# Shaping a nanobody against sulfiredoxin

The target is sulfiredoxin, an enzyme that repairs overoxidized peroxiredoxins, here from the mite group Sarcoptiformes.

Target sequence: MSSDKLTSIHTAQIDEIHDVPLIVIRRPIPPVLDEVKVKSLMETYKTNPNQIPPIDVMWIKGSEGGNYYYSFGGCHRFEAVKRLKMEKIKCKLFQTSADDLLFYLGTKPDLK

Starting nanobody: QVQLVESGGGLVRPGGSLRLSCAASGSLSSIFVAGWYRQAPGKQRELVARILREGFARYADSVKGRFTISRDNAKNAVYLQMNSLKPEDTAVYYCNAGYTLSSRNSYWGQGTQVTVSS

A model of the two together, with the target as the first chain:
């Protein structure tokens, strides 16, 4: 290894918060839910939703221009929104490639 | 600017255990993705494990079932519990962290030596 181990520099990255329809969010990992926590979040979504942080969502541009959305965390927030029959959930989008997803999915999806 | 500091390396016999720690300092207290890589002498650096901010973790096949990555949100720290260590696990272990999975920049620690030997 070289004598200089500086491997990165601090950079600003534009991460925007969006209201994303639940139906487009793929969640490949079954959730493990604490019912008390889900019910508490459901009440907060009704009374003061701005206190609830956005869930992290990986956004992939497909090879032919499609948009794909994957979430691996935020299962209690997602479940709360789903039970409340809300159409959208507040998300922070992180642009990701299909290659980066390989490590998490175990296969590289063919996304167009 | 972010600095990553690894600790917990050392010499251990085969079958033993070690726990590595990685503490992040600076403006990245909310690291999105963190992981451990290792590099044995004369080999390329290889991914060992990654963990997302919300706790989802994945492992290289060679360590699955023996190593556990975890995160302490209060301390913005990442850990690697290494059990059932083998001589093949001997390497310098590096912490890596960044804002996104595909960020243009990620941050590396200086490494901590793990030696598994009789």
């Amino acid at each position: 290894m070289s004598s200089d181990k500086l491997t990165s520099i601090h950079t600003a990255q534009i991460d925007e918060i969006h209201d994303v329809p639940l139906i487009v969010i793929r969640r490949p990992i079954p959730p493990v839910l604490d019912e008390v926590k889900v019910k508490s979040l459901m009440e907060t979504y009704k009374t003061n939703p701005n206190q609830i942080p956005p869930i992290d969502v990986m956004w992939i541009k497909g090879s032919e221009g499609g948009n794909y959305y994957y979430s691996f965390g935020g299962c209690h927030r997602f479940e709360a929104v789903k039970r409340l029959k809300m159409e959208k959930i507040k998300c922070k989008l992180f642009q990701t490639s299909a290659d980066d997803l390989l490590f998490y999915l175990g296969t590289k999806p063919d996304l167009k | 600017q972010v600095q990553l500091v690894e600790s917990g390396g050392g010499l251990v016999r085969p079958g033993g255990s070690l726990r590595l720690s990685c503490a992040a300092s600076g403006s990245l207290s909310s690291i999105f993705v963190a992981g451990w890589y290792r590099q044995a002498p004369g080999k390329q650096r290889e991914l060992v494990a990654r963990i997302l901010r919300e706790g989802f973790a994945r492992y290289a096949d060679s360590v699955k079932g023996r190593f556990t990555i975890s995160r302490d949100n209060a301390k913005n720290a990442v850990y690697l519990q290494m059990n059932s260590l083998k001589p093949e696990d001997t390497a310098v272990y590096y912490c890596n962290a960044g804002y996104t999975l595909s960020s243009r920049n990620s941050y590396w620690g200086q490494g901590t030596q793990v030696t598994v030997s009789s």

The target site includes strand residues D56, M58 and F94, loop residues I29, F72 and G73, and helix residues R77, F103 and Y104. Numbering is sequential along each chain rather than following an antibody scheme.

All structures and binding effects here are computed, and would need confirming by experiment. Each variant is made from the best design so far, called the reference, and compared with it. The first reference is the starting nanobody, which has no reliable modelled position on the target.

## The binder's three CDR loops

In the variant with R to I at position 50, E to D at position 54 and Y to V at position 99, predicted recognition of the target is poorer than in the reference. Two side chains in CDR2 and one in CDR3 shrink, but neither design docks convincingly, so contacts cannot explain the loss.

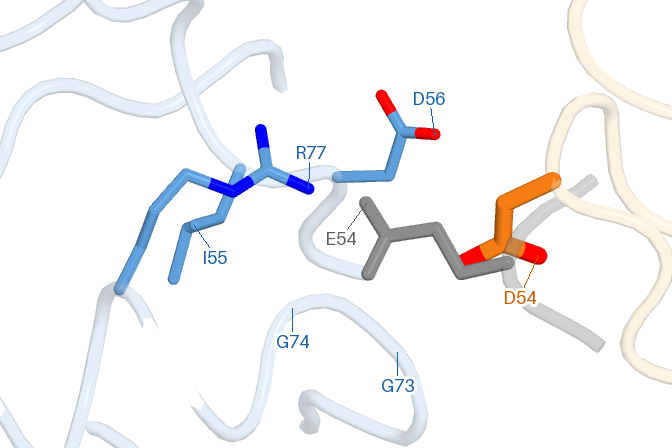
E to D at position 54, with the old side chain gray, the new one orange, and target residues including D56, G73 and R77 blue. Dashes in these pictures mark polar contacts in a single prediction; the discussion ignores those that don't recur across predictions.

Pairing E to D at position 54 with S to P at position 103 looks like a step backward in predicted binding. The CDR2 acid shortens and proline restricts the CDR3 backbone. With the pose still uncertain, neither can be singled out.

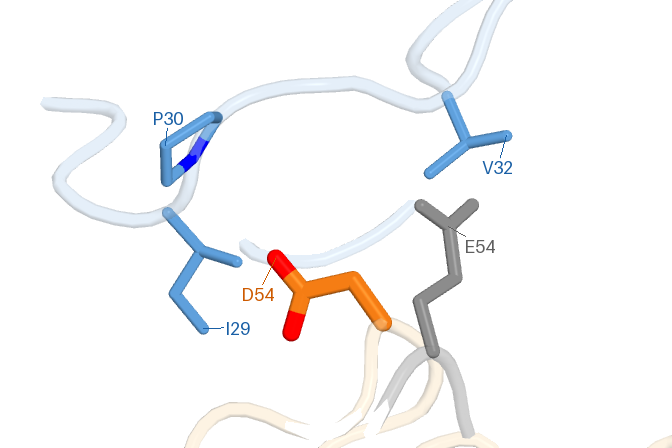
E to D at position 54, with the old binder laid onto the new pose near target I29, P30 and V32.

Consider Y to N at position 107. Predicted affinity is about level with the reference, which stays in place. Trading this CDR3 ring for a small amide leaves the binder's placement unresolved.

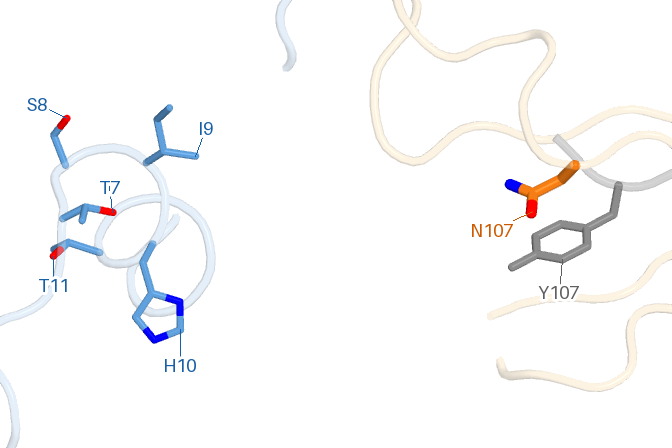
Y to N at position 107, with target residues T7 through T11.

For F to L at position 32, we'd expect binding to be far stronger than the reference's. The binder now adopts a well-defined pose, with L32 of CDR1 resting against target D56, M58 and F94. Leucine keeps the hydrophobic character of phenylalanine with less bulk, which probably lets it fit this strand surface better. This variant becomes the reference.

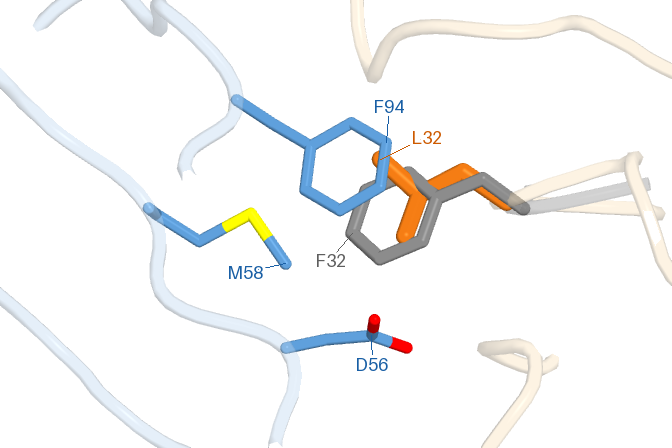
F to L at position 32, with target D56, M58 and F94.

## CDR2 and the target's aromatic patch

With F to M at position 56, Y to Q at position 99 and S to N at position 102, the binder is predicted to hold the target less tightly. Binder F56 lies against target I29, F72 and Y104, whereas methionine misses I29. The CDR3 positions 99 and 102 only graze target F94 and D100, respectively, before and after. Losing a broad ring from a hydrophobic patch is a plausible cause, though that change is not tested alone.

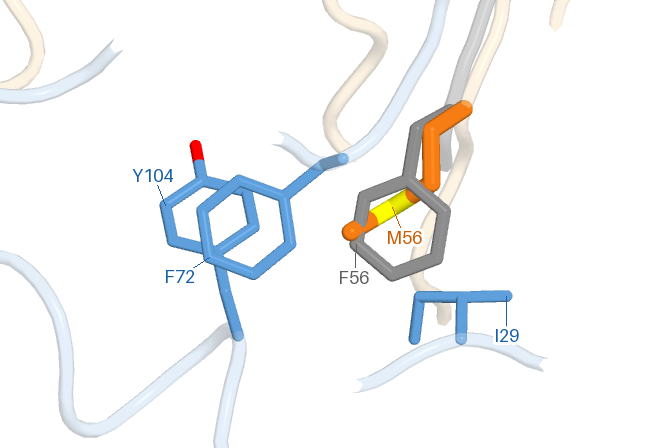
F to M at position 56, with target I29, F72 and Y104.

Here is the prediction for A to V at position 34, R to A at position 58 and R to K at position 104: the variant binds better. Binder A58 still meets target F103 and Y104, despite giving up arginine's hydrogen bond to the Y104 backbone. Binder positions 34 and 104 make no lasting target contact in either form, while binder R53 gains contact with target D56.

A methyl group may sit more easily beside the target's rings than a long charged chain, but the credit cannot be divided. All three changes enter the reference.

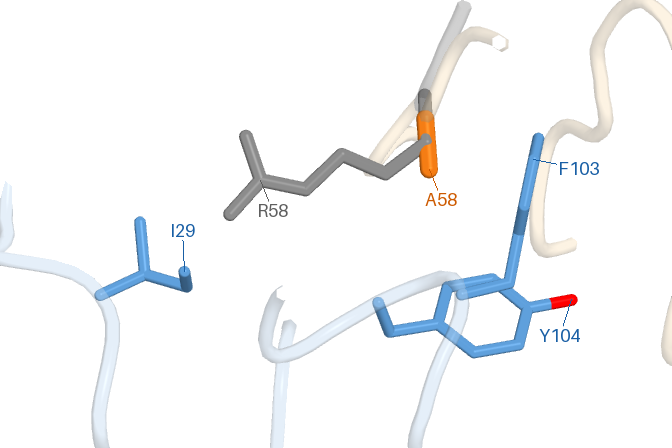
R to A at position 58, with target I29, F103 and Y104.

In the variant with R to Y at position 50 and Y to K at position 59, predicted recognition is far poorer, and no dependable pose remains. In the reference, binder R50 leans on target F103 and Y104, while Y59 only brushes F103. A rigid tyrosine may be unable to follow arginine's path along those rings, although the new lysine could also contribute.

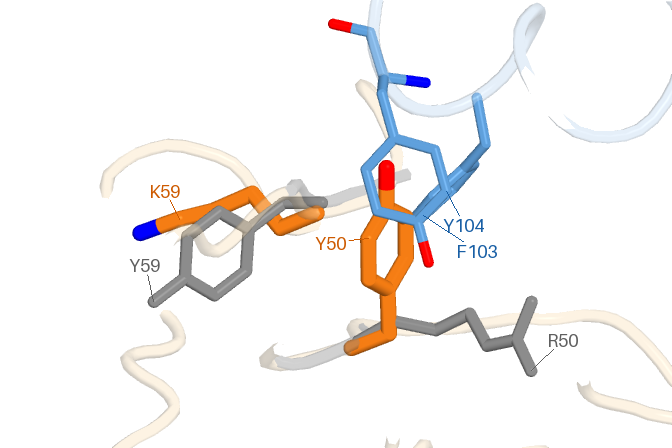
R to Y at position 50 and Y to K at position 59, laid onto the earlier design's pose beside target F103 and Y104.

Combining R to M at position 50, F to I at position 56 and L to V at position 101 looks like a large setback in modelled binding. The pose again becomes uncertain. All three original side chains touch target Y104, and binder L101, in CDR3, also reaches target M58, T96 and D100. The replacements are hydrophobic but smaller, suggesting that this surface needs reach and shape as well as nonpolar character.

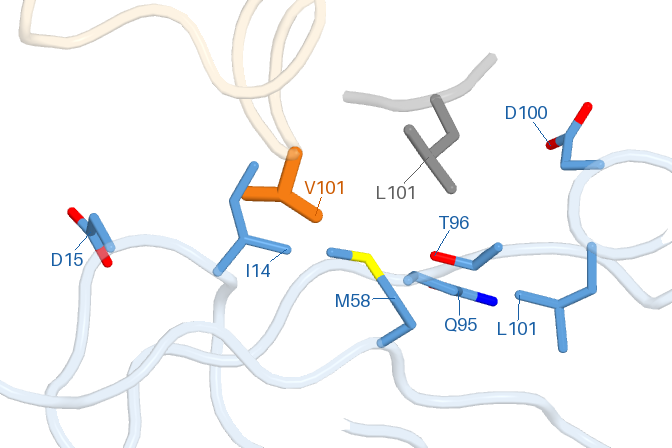
L to V at position 101, laid onto the earlier design's pose near target M58, T96 and D100.

## CDR1 and the edges of the interface

Consider L to I at position 32, E to D at position 54 and Y to N at position 59. Relative to the reference, predicted affinity is sharply lowered. Binder I32 keeps target F94 but loses D56 and M58, and position 59 still just skims target F103. Binder L52 picks up target M58, while R53 parts from target D56.

Binder E54 forms a salt bridge with target R77 and a hydrogen bond to the backbone of target D56. The shorter aspartate loses both, yet stays near the negative charge of D56. Either conservative-looking change, at 32 or 54, could therefore be costly.

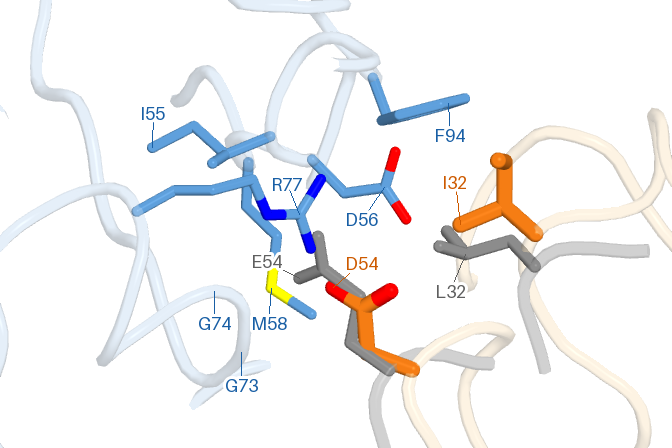
E to D at position 54 and L to I at position 32, with target D56, M58, R77 and F94.

For S to T at position 103, we'd expect binding on par with the reference's. Neither side chain at this CDR3 position steadily engages the target, so the added methyl group presumably has little to act on. The change is not kept.

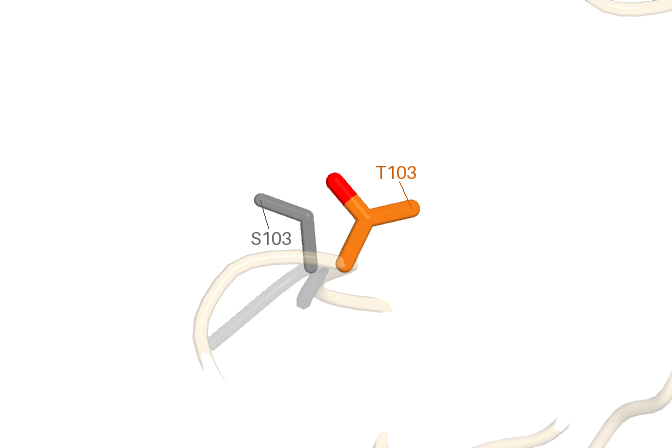
S to T at position 103, with no target residue near enough to draw.

With I to F at position 31 and V to A at position 33, the modelled binder appears to bind more tightly. Position 31 has no persistent target contact either way, and alanine gives up valine's faint touch on target Y104. Binder R50 also loses target F103, and binder L101 loses target D100. These contacts do not explain the gain, which might come from how CDR1 holds its shape. Both changes join the reference.

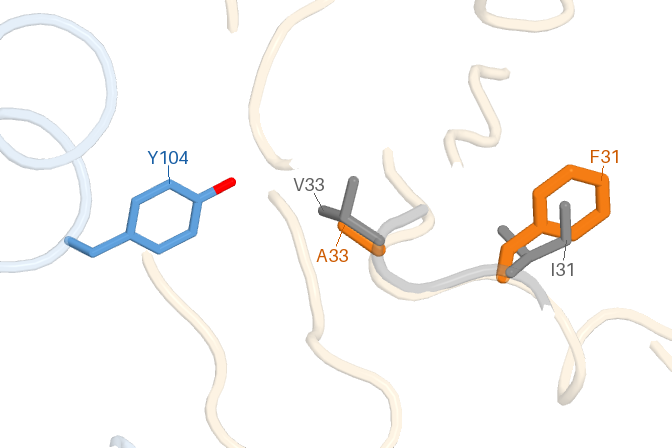
I to F at position 31 and V to A at position 33, with target Y104.

## Around the target's strands

Take E to L at position 54 with Y to R at position 59: the variant is predicted to bind far worse. Leucine still lies against target D56 and G73 and removes the like-charge pairing with D56. However, it loses the backbone hydrogen bond and the salt bridge to target R77. Position 59 keeps its glancing contact with target F103. Glutamate's polar bonds seem to outweigh its repulsion, though the new arginine may share the blame.

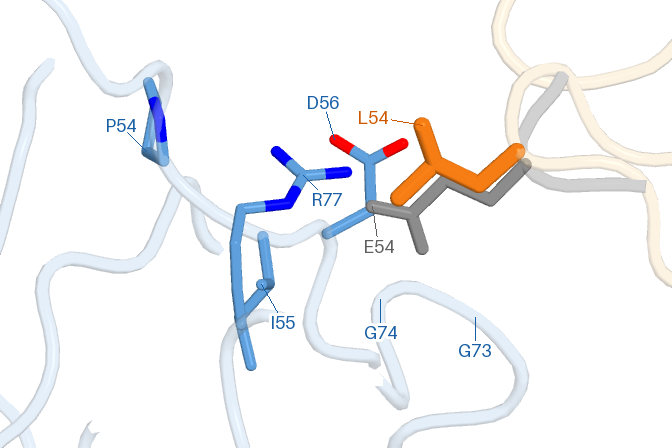
E to L at position 54, with target D56, G73 and R77.

In the variant with L to I at position 32, L to Y at position 52 and L to F at position 101, computed recognition is far poorer, and the binder cannot be placed reliably. In the reference, L32 meets the target's strands, L52 meets target F72 and Y104, and binder L101 spans target M58, T96 and Y104. The larger rings may crowd this region, and isoleucine's branching may compound the misfit.

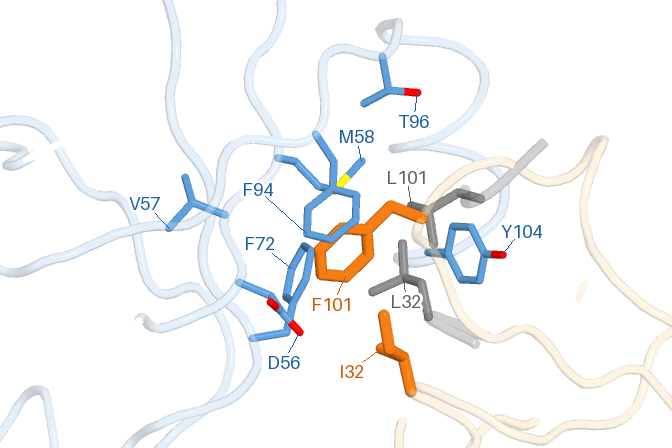
L to F at position 101 and L to I at position 32, with target M58, F94, T96 and Y104.

On its own, L to H at position 32 looks like a large step backward in predicted binding. Histidine retains target D56 and F94 but loses M58. Binder R50 loses target Y104, while E54 gains a hydrogen bond to the backbone of target G74. A flat, polar ring is probably a poor substitute for leucine beside methionine.

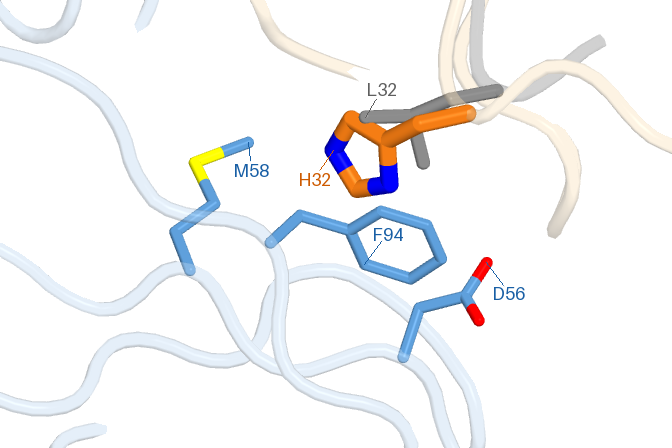
L to H at position 32, with target D56, M58 and F94.

Consider L to F at position 32 with Y to V at position 59. Predicted affinity falls far below the reference's. Phenylalanine touches the same target residues as leucine, and position 59 stays at the fringe of target F103. Elsewhere, binder R50 and L101 both lose target Y104, while binder L52, Y99 and L101 gain target M58, Q13 and D100, respectively. New contacts can thus accompany a poorer design.

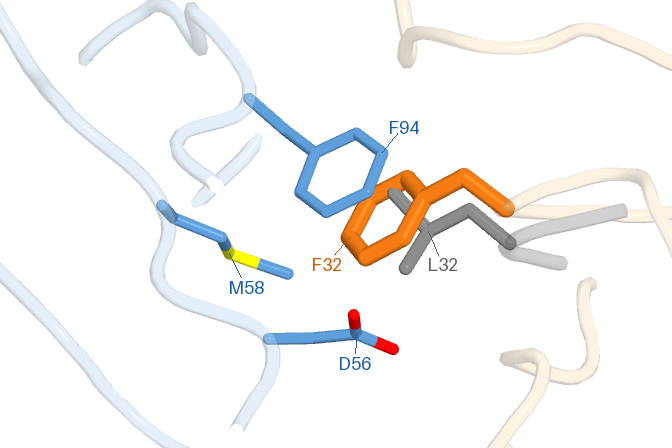
L to F at position 32, with target D56, M58 and F94.

For L to F at position 32 alone, we'd expect far weaker binding than the reference's, so restoring the starting residue is enough for a large loss. The ring still meets target D56, M58 and F94. Binder L52 gains target M58 and, as with histidine, E54 bonds to the target G74 backbone while R50 loses target Y104. A ring at position 32 may shift the binder enough to loosen its hold on the aromatic patch.

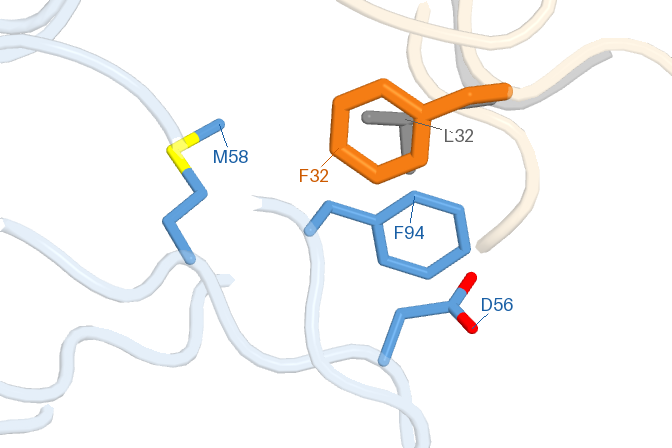
L to F at position 32 as a single change, beside target D56, M58 and F94.

## The interface as a whole

The best design carries I to F at position 31, F to L at 32, V to A at 33, A to V at 34, R to A at 58 and R to K at 104. It has a well-defined modelled interface and is predicted to bind far better than the start.

Final nanobody: QVQLVESGGGLVRPGGSLRLSCAASGSLSSFLAVGWYRQAPGKQRELVARILREGFAAYADSVKGRFTISRDNAKNAVYLQMNSLKPEDTAVYYCNAGYTLSSKNSYWGQGTQVTVSS

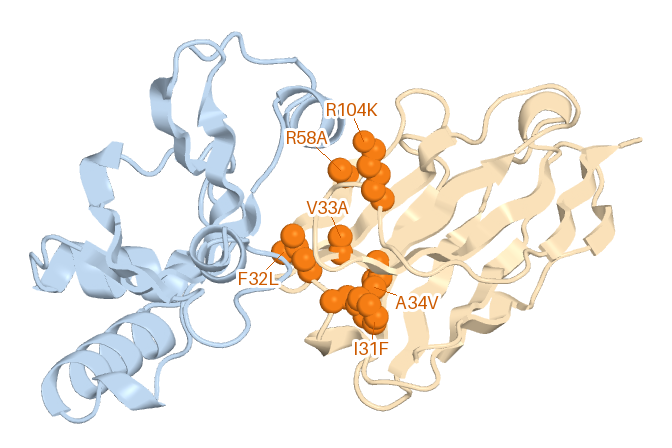
The final complex, with the target pale blue, the binder pale orange and side chains that differ from the start as orange spheres.

The predictions most clearly favor leucine at binder position 32, against target D56, M58 and F94. Phenylalanine and histidine each fare far worse there, and isoleucine appears only in poor combinations.

Around target Y104, they favor a largely hydrophobic cluster: leucines at binder positions 52 and 101, an aromatic ring at 56 and the long arginine chain at 50. Alanine suffices at 58, and framework L47 contacts target F103. Beside this cluster, they favor complementary charges, with binder E54 long enough to reach target R77 and the D56 backbone. Binder R53 forms a salt bridge with target D56 despite lying near target K92. These preferences rest on modelled contacts and grouped changes, so they are less certain.

The predictions argue against shortening or neutralizing binder E54, or resizing several cluster residues at once. Binder Y59 is worth keeping as a precaution, since every variant replacing it fares poorly, though always alongside other changes. Binder positions 31, 33, 34 and 104 lack steady target contacts, and their changes are favored only as parts of the combinations that introduce them.